A phenylalanine on a β-strand, just beyond a short alanine–glycine loop, was the most distinctive residue of the site examined here. It belonged to the target, the hydrogenase assembly protein HypC from Bacillota, and the binder was an antibody Fv with heavy and light variable domains. All structures and effects on binding were computed with a model rather than measured.

Target sequence: MCLAVPLKITEINGNDALAEIEGVKRKIRVDFIENPSVGDYVIVHAGFAIEKLEEEHALENLKLIKEVTDALESI

Starting design: VH: QVQLQQSGPRLVRPSQTLSLTCAISGDSDSDDIIWDSWIRQSPSRGLEWLGRTSNYEPGSNEYAVSVKSRITVNPDTSRNQFTLQLNSVTPEDTALYYCARTDFEFGDKAFAYWGQGTLVTVSS VL: QSALTQPASVSGSPGQSITISCTGTSSDVRGFKIVTWYQQHPDKAPKVLLYYASKRASGVSSRFSGSKSGNTASLTISGLQAEDQADYHCSSLVNPDRLVFGGGTKLTVL

Predicted structure:
Amino acid sequence: MCLAVPLKITEINGNDALAEIEGVKRKIRVDFIENPSVGDYVIVHAGFAIEKLEEEHALENLKLIKEVTDALESI
Amino acid sequence: QVQLQQSGPRLVRPSQTLSLTCAISGDSDSDDIIWDSWIRQSPSRGLEWLGRTSNYEPGSNEYAVSVKSRITVNPDTSRNQFTLQLNSVTPEDTALYYCARTDFEFGDKAFAYWGQGTLVTVSS
Amino acid sequence: QSALTQPASVSGSPGQSITISCTGTSSDVRGFKIVTWYQQHPDKAPKVLLYYASKRASGVSSRFSGSKSGNTASLTISGLQAEDQADYHCSSLVNPDRLVFGGGTKLTVL
Repeated sequence: MCLAVPLKITEINGNDALAEIEGVKRKIRVDFIENPSVGDYVIVHAGFAIEKLEEEHALENLKLIKEVTDALESI
Repeated sequence: QVQLQQSGPRLVRPSQTLSLTCAISGDSDSDDIIWDSWIRQSPSRGLEWLGRTSNYEPGSNEYAVSVKSRITVNPDTSRNQFTLQLNSVTPEDTALYYCARTDFEFGDKAFAYWGQGTLVTVSS
Repeated sequence: QSALTQPASVSGSPGQSITISCTGTSSDVRGFKIVTWYQQHPDKAPKVLLYYASKRASGVSSRFSGSKSGNTASLTISGLQAEDQADYHCSSLVNPDRLVFGGGTKLTVL
């Protein structure tokens, strides 16, 4: 199963945005997102947000990603 | 000012690999989103984007479907350059090849810088 | 097969205005917010004229202007001059981040 890794938008200025995952901030573009808002979860590819996820789905993806990474580190 | 300088052979035989290099100079330190692309031009197909690499994520490459099985674009950040490798060429790959950089500066600006072009002929 | 449609040629007289269109040809051509126009003279690399559909690159004359509506972008050249005779290309960044070009337009100044 391939998991989408969502980033949370924390700031927006026009088509520029900042987003984060686990405290790591990244510059992104939101040109492809209709009505982007702070707090939105997005999938990013090569610096551009390409899809917005519903919060519930994004949080479930983050939980699954953490479970997988924790399991790998325990090896 | 950012400048792109191309190098590589102008004649390649069918079934061989076409290899081109694009050297970049004059760029400044930046956390901008950078796309480095190869583009070719022929009378029959016009401008054709082949693929790119990006500084945003390691291994973040994307290729045109028409060449995806034969193409590799490799960044070399230590030499500030990137390369095109197109395998198994045919005469249909004869074209004027360009490298180009798109710099997506934070602040709603985007620029494209082009190399000088390299006419590559694929012929016996 | 270009994902963007441009007229093959347009012409105008010195001093007049002309417009070149660039239209997305499929639903996969999204984000006309990142439409770029290039001018290309014979034996030269393309040169950026406009980015984000309407913003002029540094050093580009105000005679070049752009607009977009829906999936169609337009390049307008006013006060047409002999040196404007060139090929004009549009491109768009499409989701999921591929670059596509139009077929190009040859402008003749009569």

Residues were numbered sequentially along each chain, not by an antibody convention, which made that phenylalanine target F48. Each variant was built on and compared with the working design, the best obtained up to that point. The starting design could not be placed on the target with confidence.

## Heavy S54L with light R30F and N95Y

The predicted consequence of heavy S54L with light R30F and N95Y was weakened binding. These edits put hydrophobic or aromatic side chains in place of polar ones in three of the antigen-binding loops, CDR-H2, CDR-L1 and CDR-L3. No reliable pose emerged, so the loss could not be traced to contacts.

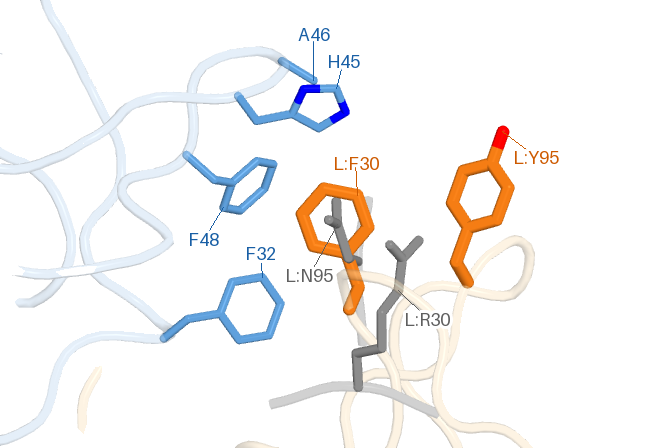
Light R30F and N95Y are shown near target F32, H45, A46 and F48, with the old binder laid onto the new pose, old side chains in gray, new ones in orange and target residues in blue. The close-ups each come from a single predicted structure, whose polar contacts are dashed; the text goes by what most predictions agree on, which may be fewer bonds.

## Light K33W and N95Q

Under the light K33W and N95Q variant, interaction with the target was expected to be disfavored. CDR-L1 exchanged a positive charge for a bulky indole, and an amide side chain in CDR-L3 grew by one carbon. The placement of the binder remained too uncertain to suggest a cause.

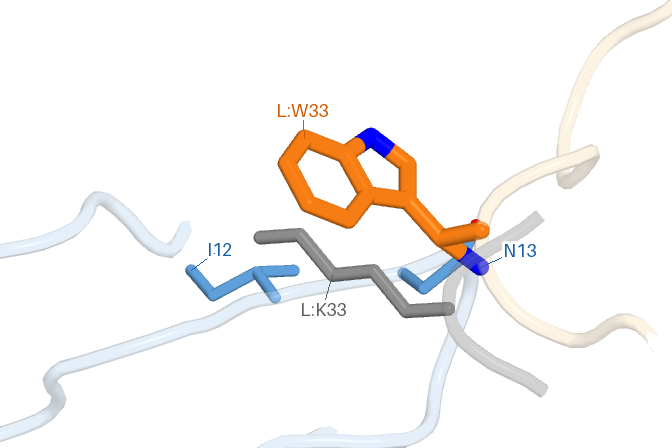
Light K33W is shown with target I12 and N13, the old binder superimposed on the new pose.

## Heavy D31S with light V94T

Against the working design, heavy D31S with light V94T likely lost on predicted binding. Both edits introduced small hydroxyl side chains, replacing an acid in CDR-H1 and a hydrophobic residue in CDR-L3. There was again no dependable interface to interpret.

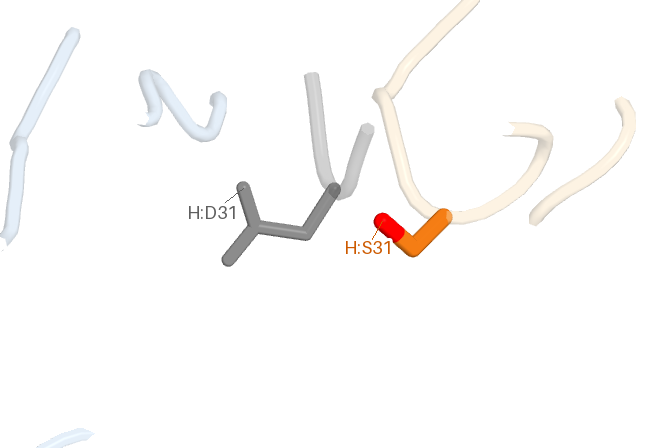
Heavy D31S is shown with the old binder laid onto the new pose and no target residue near enough to draw.

## Heavy R52Q with light R30H and L93V

The combination of heavy R52Q with light R30H and L93V seemed to hurt modeled binding. It removed arginines from CDR-H2 and CDR-L1 and shortened a hydrophobic side chain in CDR-L3. The binder still had no settled position, leaving the result unexplained.

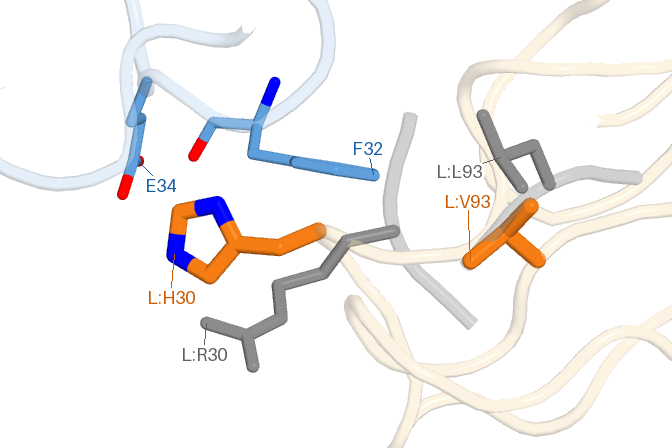
Light R30H and L93V appear beside target F32 and E34, with the old binder overlaid on the new pose.

## Heavy Y56M with light L93W and D97N

Heavy Y56M with light L93W and D97N was computed to be unfavorable for binding. CDR-H2 lost an aromatic ring, while CDR-L3 gained an indole and gave up a negative charge. No trustworthy contacts were available, and the starting sequence remained the working design.

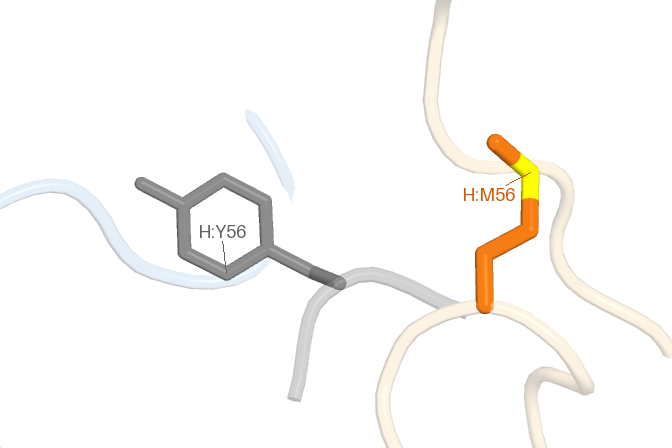
Heavy Y56M is shown with the old binder superimposed on the new pose and no target residue within drawing range.

## Heavy T102I and F106W with light I34L

When heavy T102I and F106W were modeled with light I34L, the complex was greatly stabilized. A credible pose appeared, in which heavy W106 in CDR-H3 lay against target N13, D16, A17, L18 and K27. Tryptophan offers a broader face than phenylalanine, which plausibly suited a patch containing a leucine and the aliphatic stem of a lysine.

Light L34 in CDR-L1 met target D31, F32 and F48, where leucine, branching farther from the backbone than isoleucine, may have fitted the rings better. Heavy I102 in CDR-H3 made no consistent target contact, so any contribution was presumably indirect. The gain could not be assigned to one edit, and all three were carried forward.

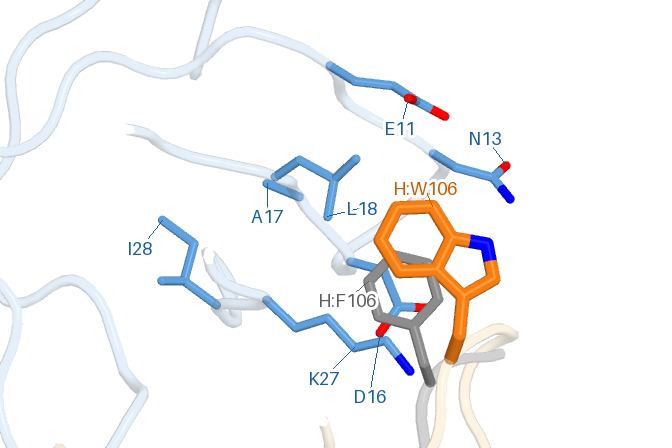
Heavy F106W is shown among target E11, N13, D16, A17, L18, K27 and I28.

## Heavy S54I and W106H with light P96M

The predicted consequence of heavy S54I and W106H with light P96M was much weaker binding. Heavy I54 still touched target A46, and light M96 in CDR-L3 kept the proline's contacts with target F32 and I50. Heavy H106, smaller and more polar than tryptophan, no longer engaged the target steadily, and neighboring heavy G107 and D108 lost their backbone hydrogen bonds to target D16.

Heavy I33 and F104 gained contacts with target R29, but heavy E105 brought its negative charge close to target D16. Disruption of CDR-H3 was a reasonable explanation, although the histidine edit was not tested alone. The variant was discarded.

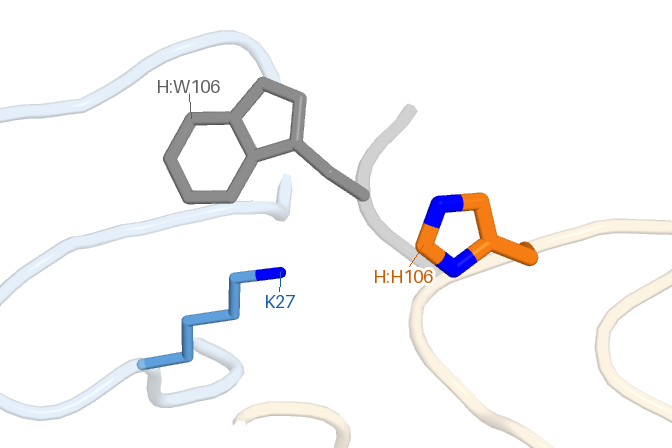
Heavy W106H appears with target K27, the old binder laid onto the new pose.

## Heavy W35L with light A57P

Under the heavy W35L and light A57P variant, interaction with the target was predicted to be favored. Heavy W35 in CDR-H1 had rested against target A46 and F48 and hydrogen-bonded to the A46 backbone, whereas leucine only grazed those residues. Light position 57 in CDR-L2 had no persistent target contact before or after.

Elsewhere, heavy E57 gained packing and a hydrogen bond with target H45, and light L34 picked up contact with target F32 in this comparison, while heavy Y56 lost a backbone hydrogen bond to target R26. Removing the indole may have let nearby loops settle, or the proline may have stiffened its own loop. Both edits entered the working design.

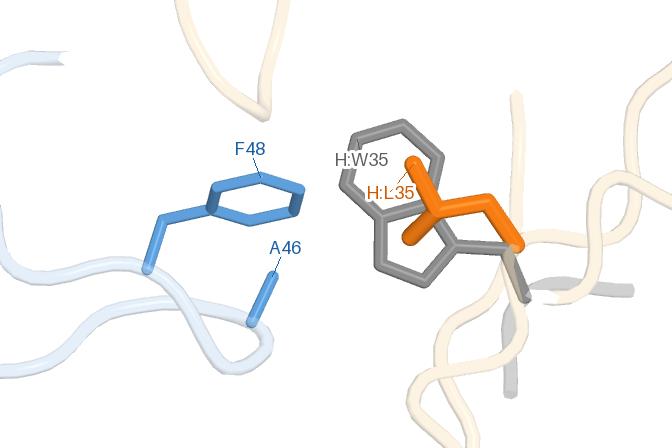
Heavy W35L is shown beside target A46 and F48.

## Heavy W106F with light L34Y and V94L

Against the working design, heavy W106F with light L34Y and V94L likely lost heavily on predicted binding. Heavy W106 had covered target D16, A17, L18 and K27, light L34 had met target D31, F32 and F48, and light V94 had just brushed target F32. The variant could no longer be placed reliably. A smaller ring on one patch and crowding at the other could have been responsible, and none of the edits was retained.

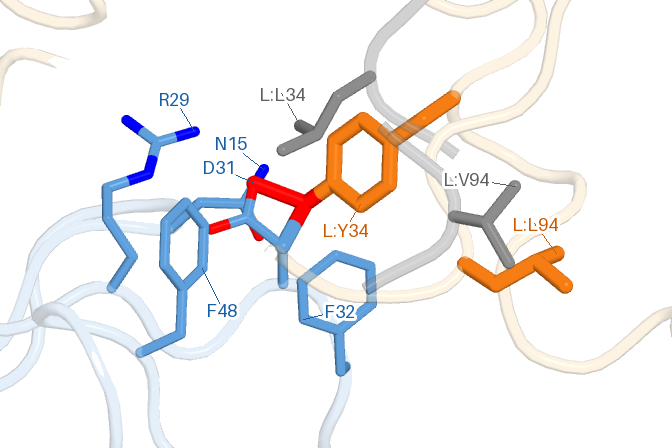
Light L34Y and V94L are shown with target N15, R29, D31, F32 and F48.

## Heavy S54R with light N95D

The pairing of heavy S54R and light N95D seemed to hurt modeled binding severely. Heavy S54 had sat against target A46, and light N95 had made only glancing contact with target F32. After the edits, no convincing pose remained. A long, charged arginine may have been hard to accommodate at the small target loop, and an aspartate may have been costly to desolvate beside a phenyl ring. The working design was unchanged.

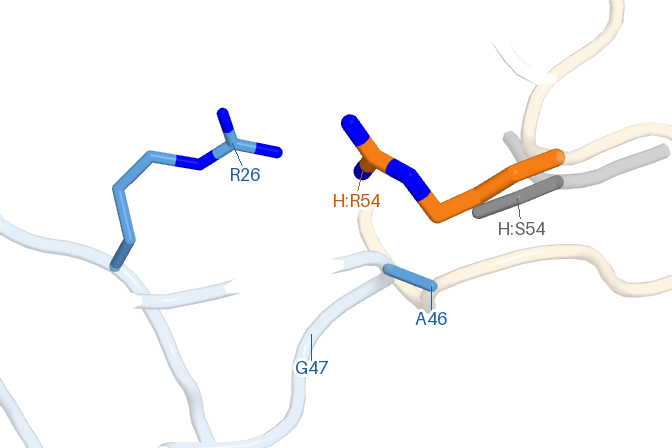
Heavy S54R appears near target R26, A46 and G47, with the variant laid onto the earlier design's pose.

## Heavy S60G and G107R with light K33T

Heavy S60G and G107R with light K33T were together roughly neutral for predicted binding. Heavy R107 kept the backbone hydrogen bond to target D16, consistent with an interaction that needed no particular side chain. Heavy G60 gave up a marginal contact with target H45, and light T33 only skimmed target D31 and F32, where lysine had packed against F32.

Heavy E57 and light D97 lost contacts with target H45. These losses were perhaps offset by a salt bridge from heavy D31 to target K27 and backbone hydrogen bonds linking heavy E57 and P58 to target R26 and A46, respectively. The edits were not carried forward.

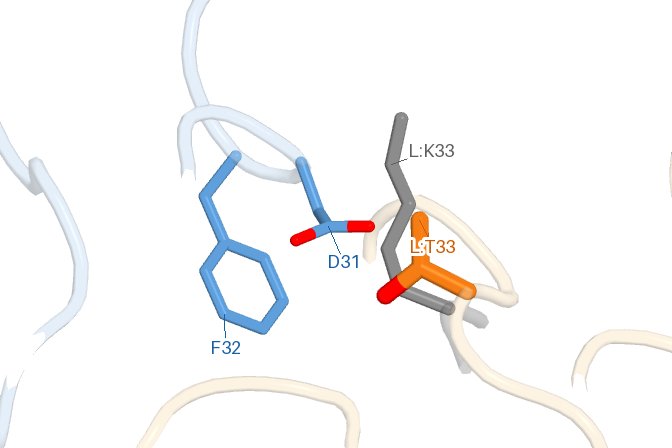
Light K33T is shown next to target D31 and F32.

## Heavy R52Y with light P96R

When heavy R52Y and light P96R were modeled, the complex was destabilized. Heavy Y52 packed against target A46, where arginine had scarcely reached target H45 and A46. Light R96, however, kept only target F32 and I50, losing the proline's contacts with H45 and F48. A compact nonpolar ring probably suited this largely hydrophobic surface better than a flexible cation.

Heavy E57 and light D97 also lost their hydrogen bonds to target H45. New bonds from heavy E62 to that histidine and from heavy Y56 to target R26 apparently did not compensate, and the variant was set aside.

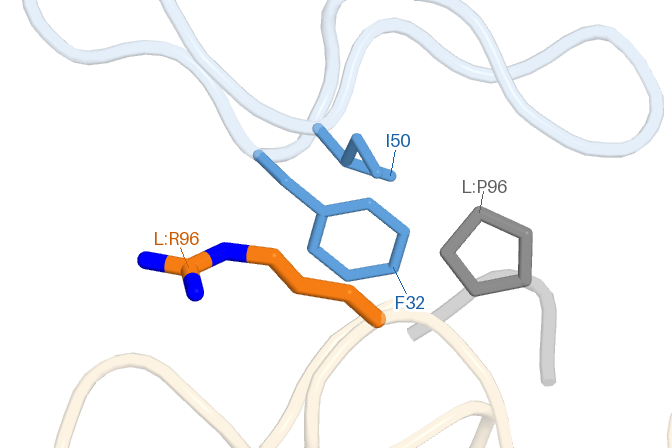
Light P96R appears with target F32 and I50, the old binder overlaid on the new pose.

## Heavy W106F with light L34A

The computed consequence of heavy W106F with light L34A was greatly weakened binding. Heavy F106 retained target D16 but lost A17, L18 and K27, while light A34 no longer held target D31, F32 or F48. Heavy D31 also lost its packing against target K27, and light P96 and D97 lost interactions with target H45. Shrinking both side chains probably left both patches underfilled, although their separate costs were unknown. The working design stood.

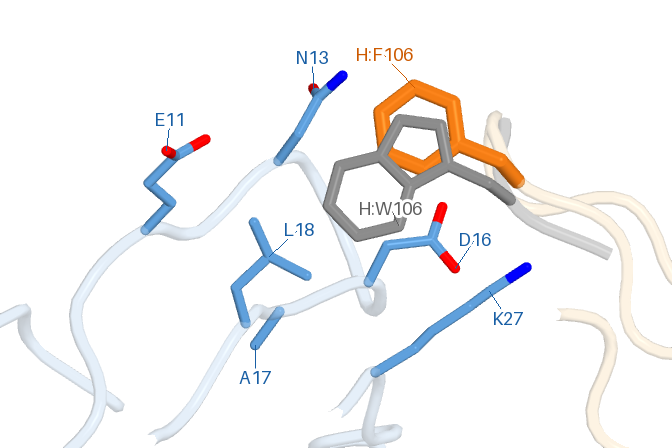
Heavy W106F is shown among target E11, N13, D16, A17, L18 and K27.

## Heavy E105K with light Y52Q and P96I

Under the variant carrying heavy E105K with light Y52Q and P96I, interaction was expected to be disfavored. Light Y52 in CDR-L2 had both packed against and hydrogen-bonded to target R29, whereas glutamine, lacking the ring, only brushed target N15 and R29. Light I96 kept target F32, F48 and I50 but lost H45. Heavy position 105 in CDR-H3 stayed peripheral, grazing target D16 before and D16, K27 and R29 afterward.

Heavy D32 gained a salt bridge to target K27 and heavy D108 a hydrogen bond to target N15, while light L34 and D97 lost packing against target F32 and H45, respectively. The light-chain losses may have outweighed the polar gains, and the edits were dropped.

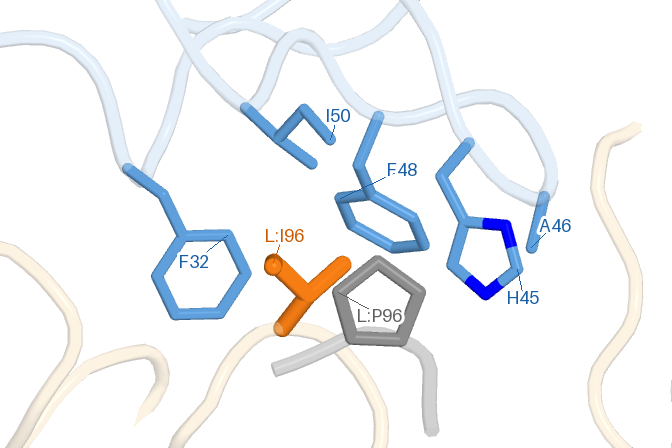
Light P96I is shown with target F32, H45, A46, F48 and I50.

## Heavy S54F and W106G with light L34R

Against the working design, heavy S54F and W106G with light L34R likely lost by a wide margin on predicted binding. Heavy G106 preserved none of the tryptophan's packing, light R34 kept target F32 but not D31 or F48, and heavy F54 met target F48 instead of A46.

The pose shifted, bringing heavy Y56 onto target R29 and F48 and heavy F104 onto target F32, while heavy D31 left target K27 and heavy I33 left target I28 and G47. The new aromatic contacts appeared to be a poor substitute for the earlier arrangement, and the variant was rejected.

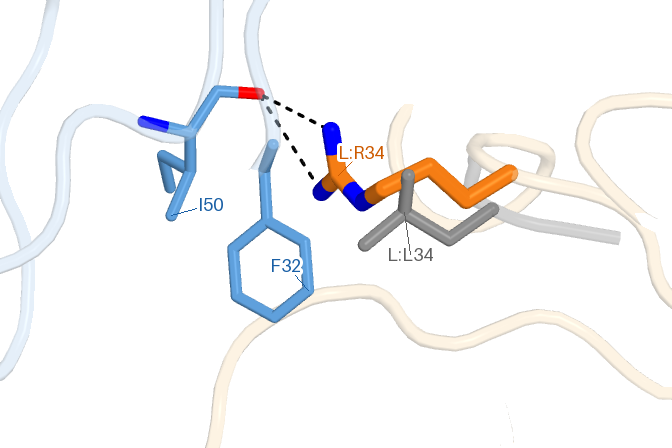
Light L34R appears beside target F32 and I50, with the old binder laid onto the new pose.

## The resulting design and the preferences of the site

The best design carried heavy W35L, T102I and F106W with light I34L and A57P. It was predicted to bind far better than the starting design, with moderate confidence in its interface.

Final design: VH: QVQLQQSGPRLVRPSQTLSLTCAISGDSDSDDIILDSWIRQSPSRGLEWLGRTSNYEPGSNEYAVSVKSRITVNPDTSRNQFTLQLNSVTPEDTALYYCARIDFEWGDKAFAYWGQGTLVTVSS VL: QSALTQPASVSGSPGQSITISCTGTSSDVRGFKLVTWYQQHPDKAPKVLLYYASKRPSGVSSRFSGSKSGNTASLTISGLQAEDQADYHCSSLVNPDRLVFGGGTKLTVL

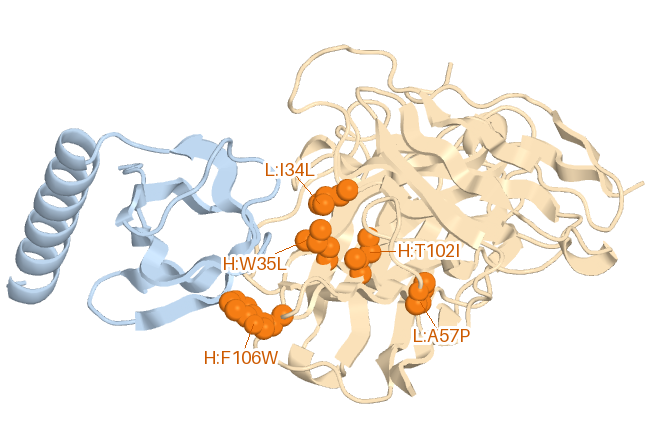
The whole final complex is shown with the target in pale blue, the binder in pale orange and side chains that differ from the start as orange spheres.

The predictions favored a large aromatic residue at heavy 106, with tryptophan covering target D16, A17, L18 and K27, together with compact nonpolar side chains at light L34 and P96 against target F32 and F48. Heavy I33, Y56 and F104 and light L93 extended the packing. Polar contacts completed the interface: light Y52 and heavy D108 engaged target R29, heavy E57 and light D97 hydrogen-bonded to target H45, and heavy G107 and D108 made backbone hydrogen bonds to target D16. Near target A46, the preferred design had modest side chains, serine at heavy 54 and leucine at heavy 35.

The predictions disfavored variants that shrank heavy W106, enlarged heavy S54, replaced light P96 or Y52, or made light L34 tiny, aromatic or charged. Because edits always came in groups, each positional preference remained an inference. Taken together, they favored keeping both the tryptophan patch and the target's phenylalanine pair covered, even over gaining polar bonds elsewhere.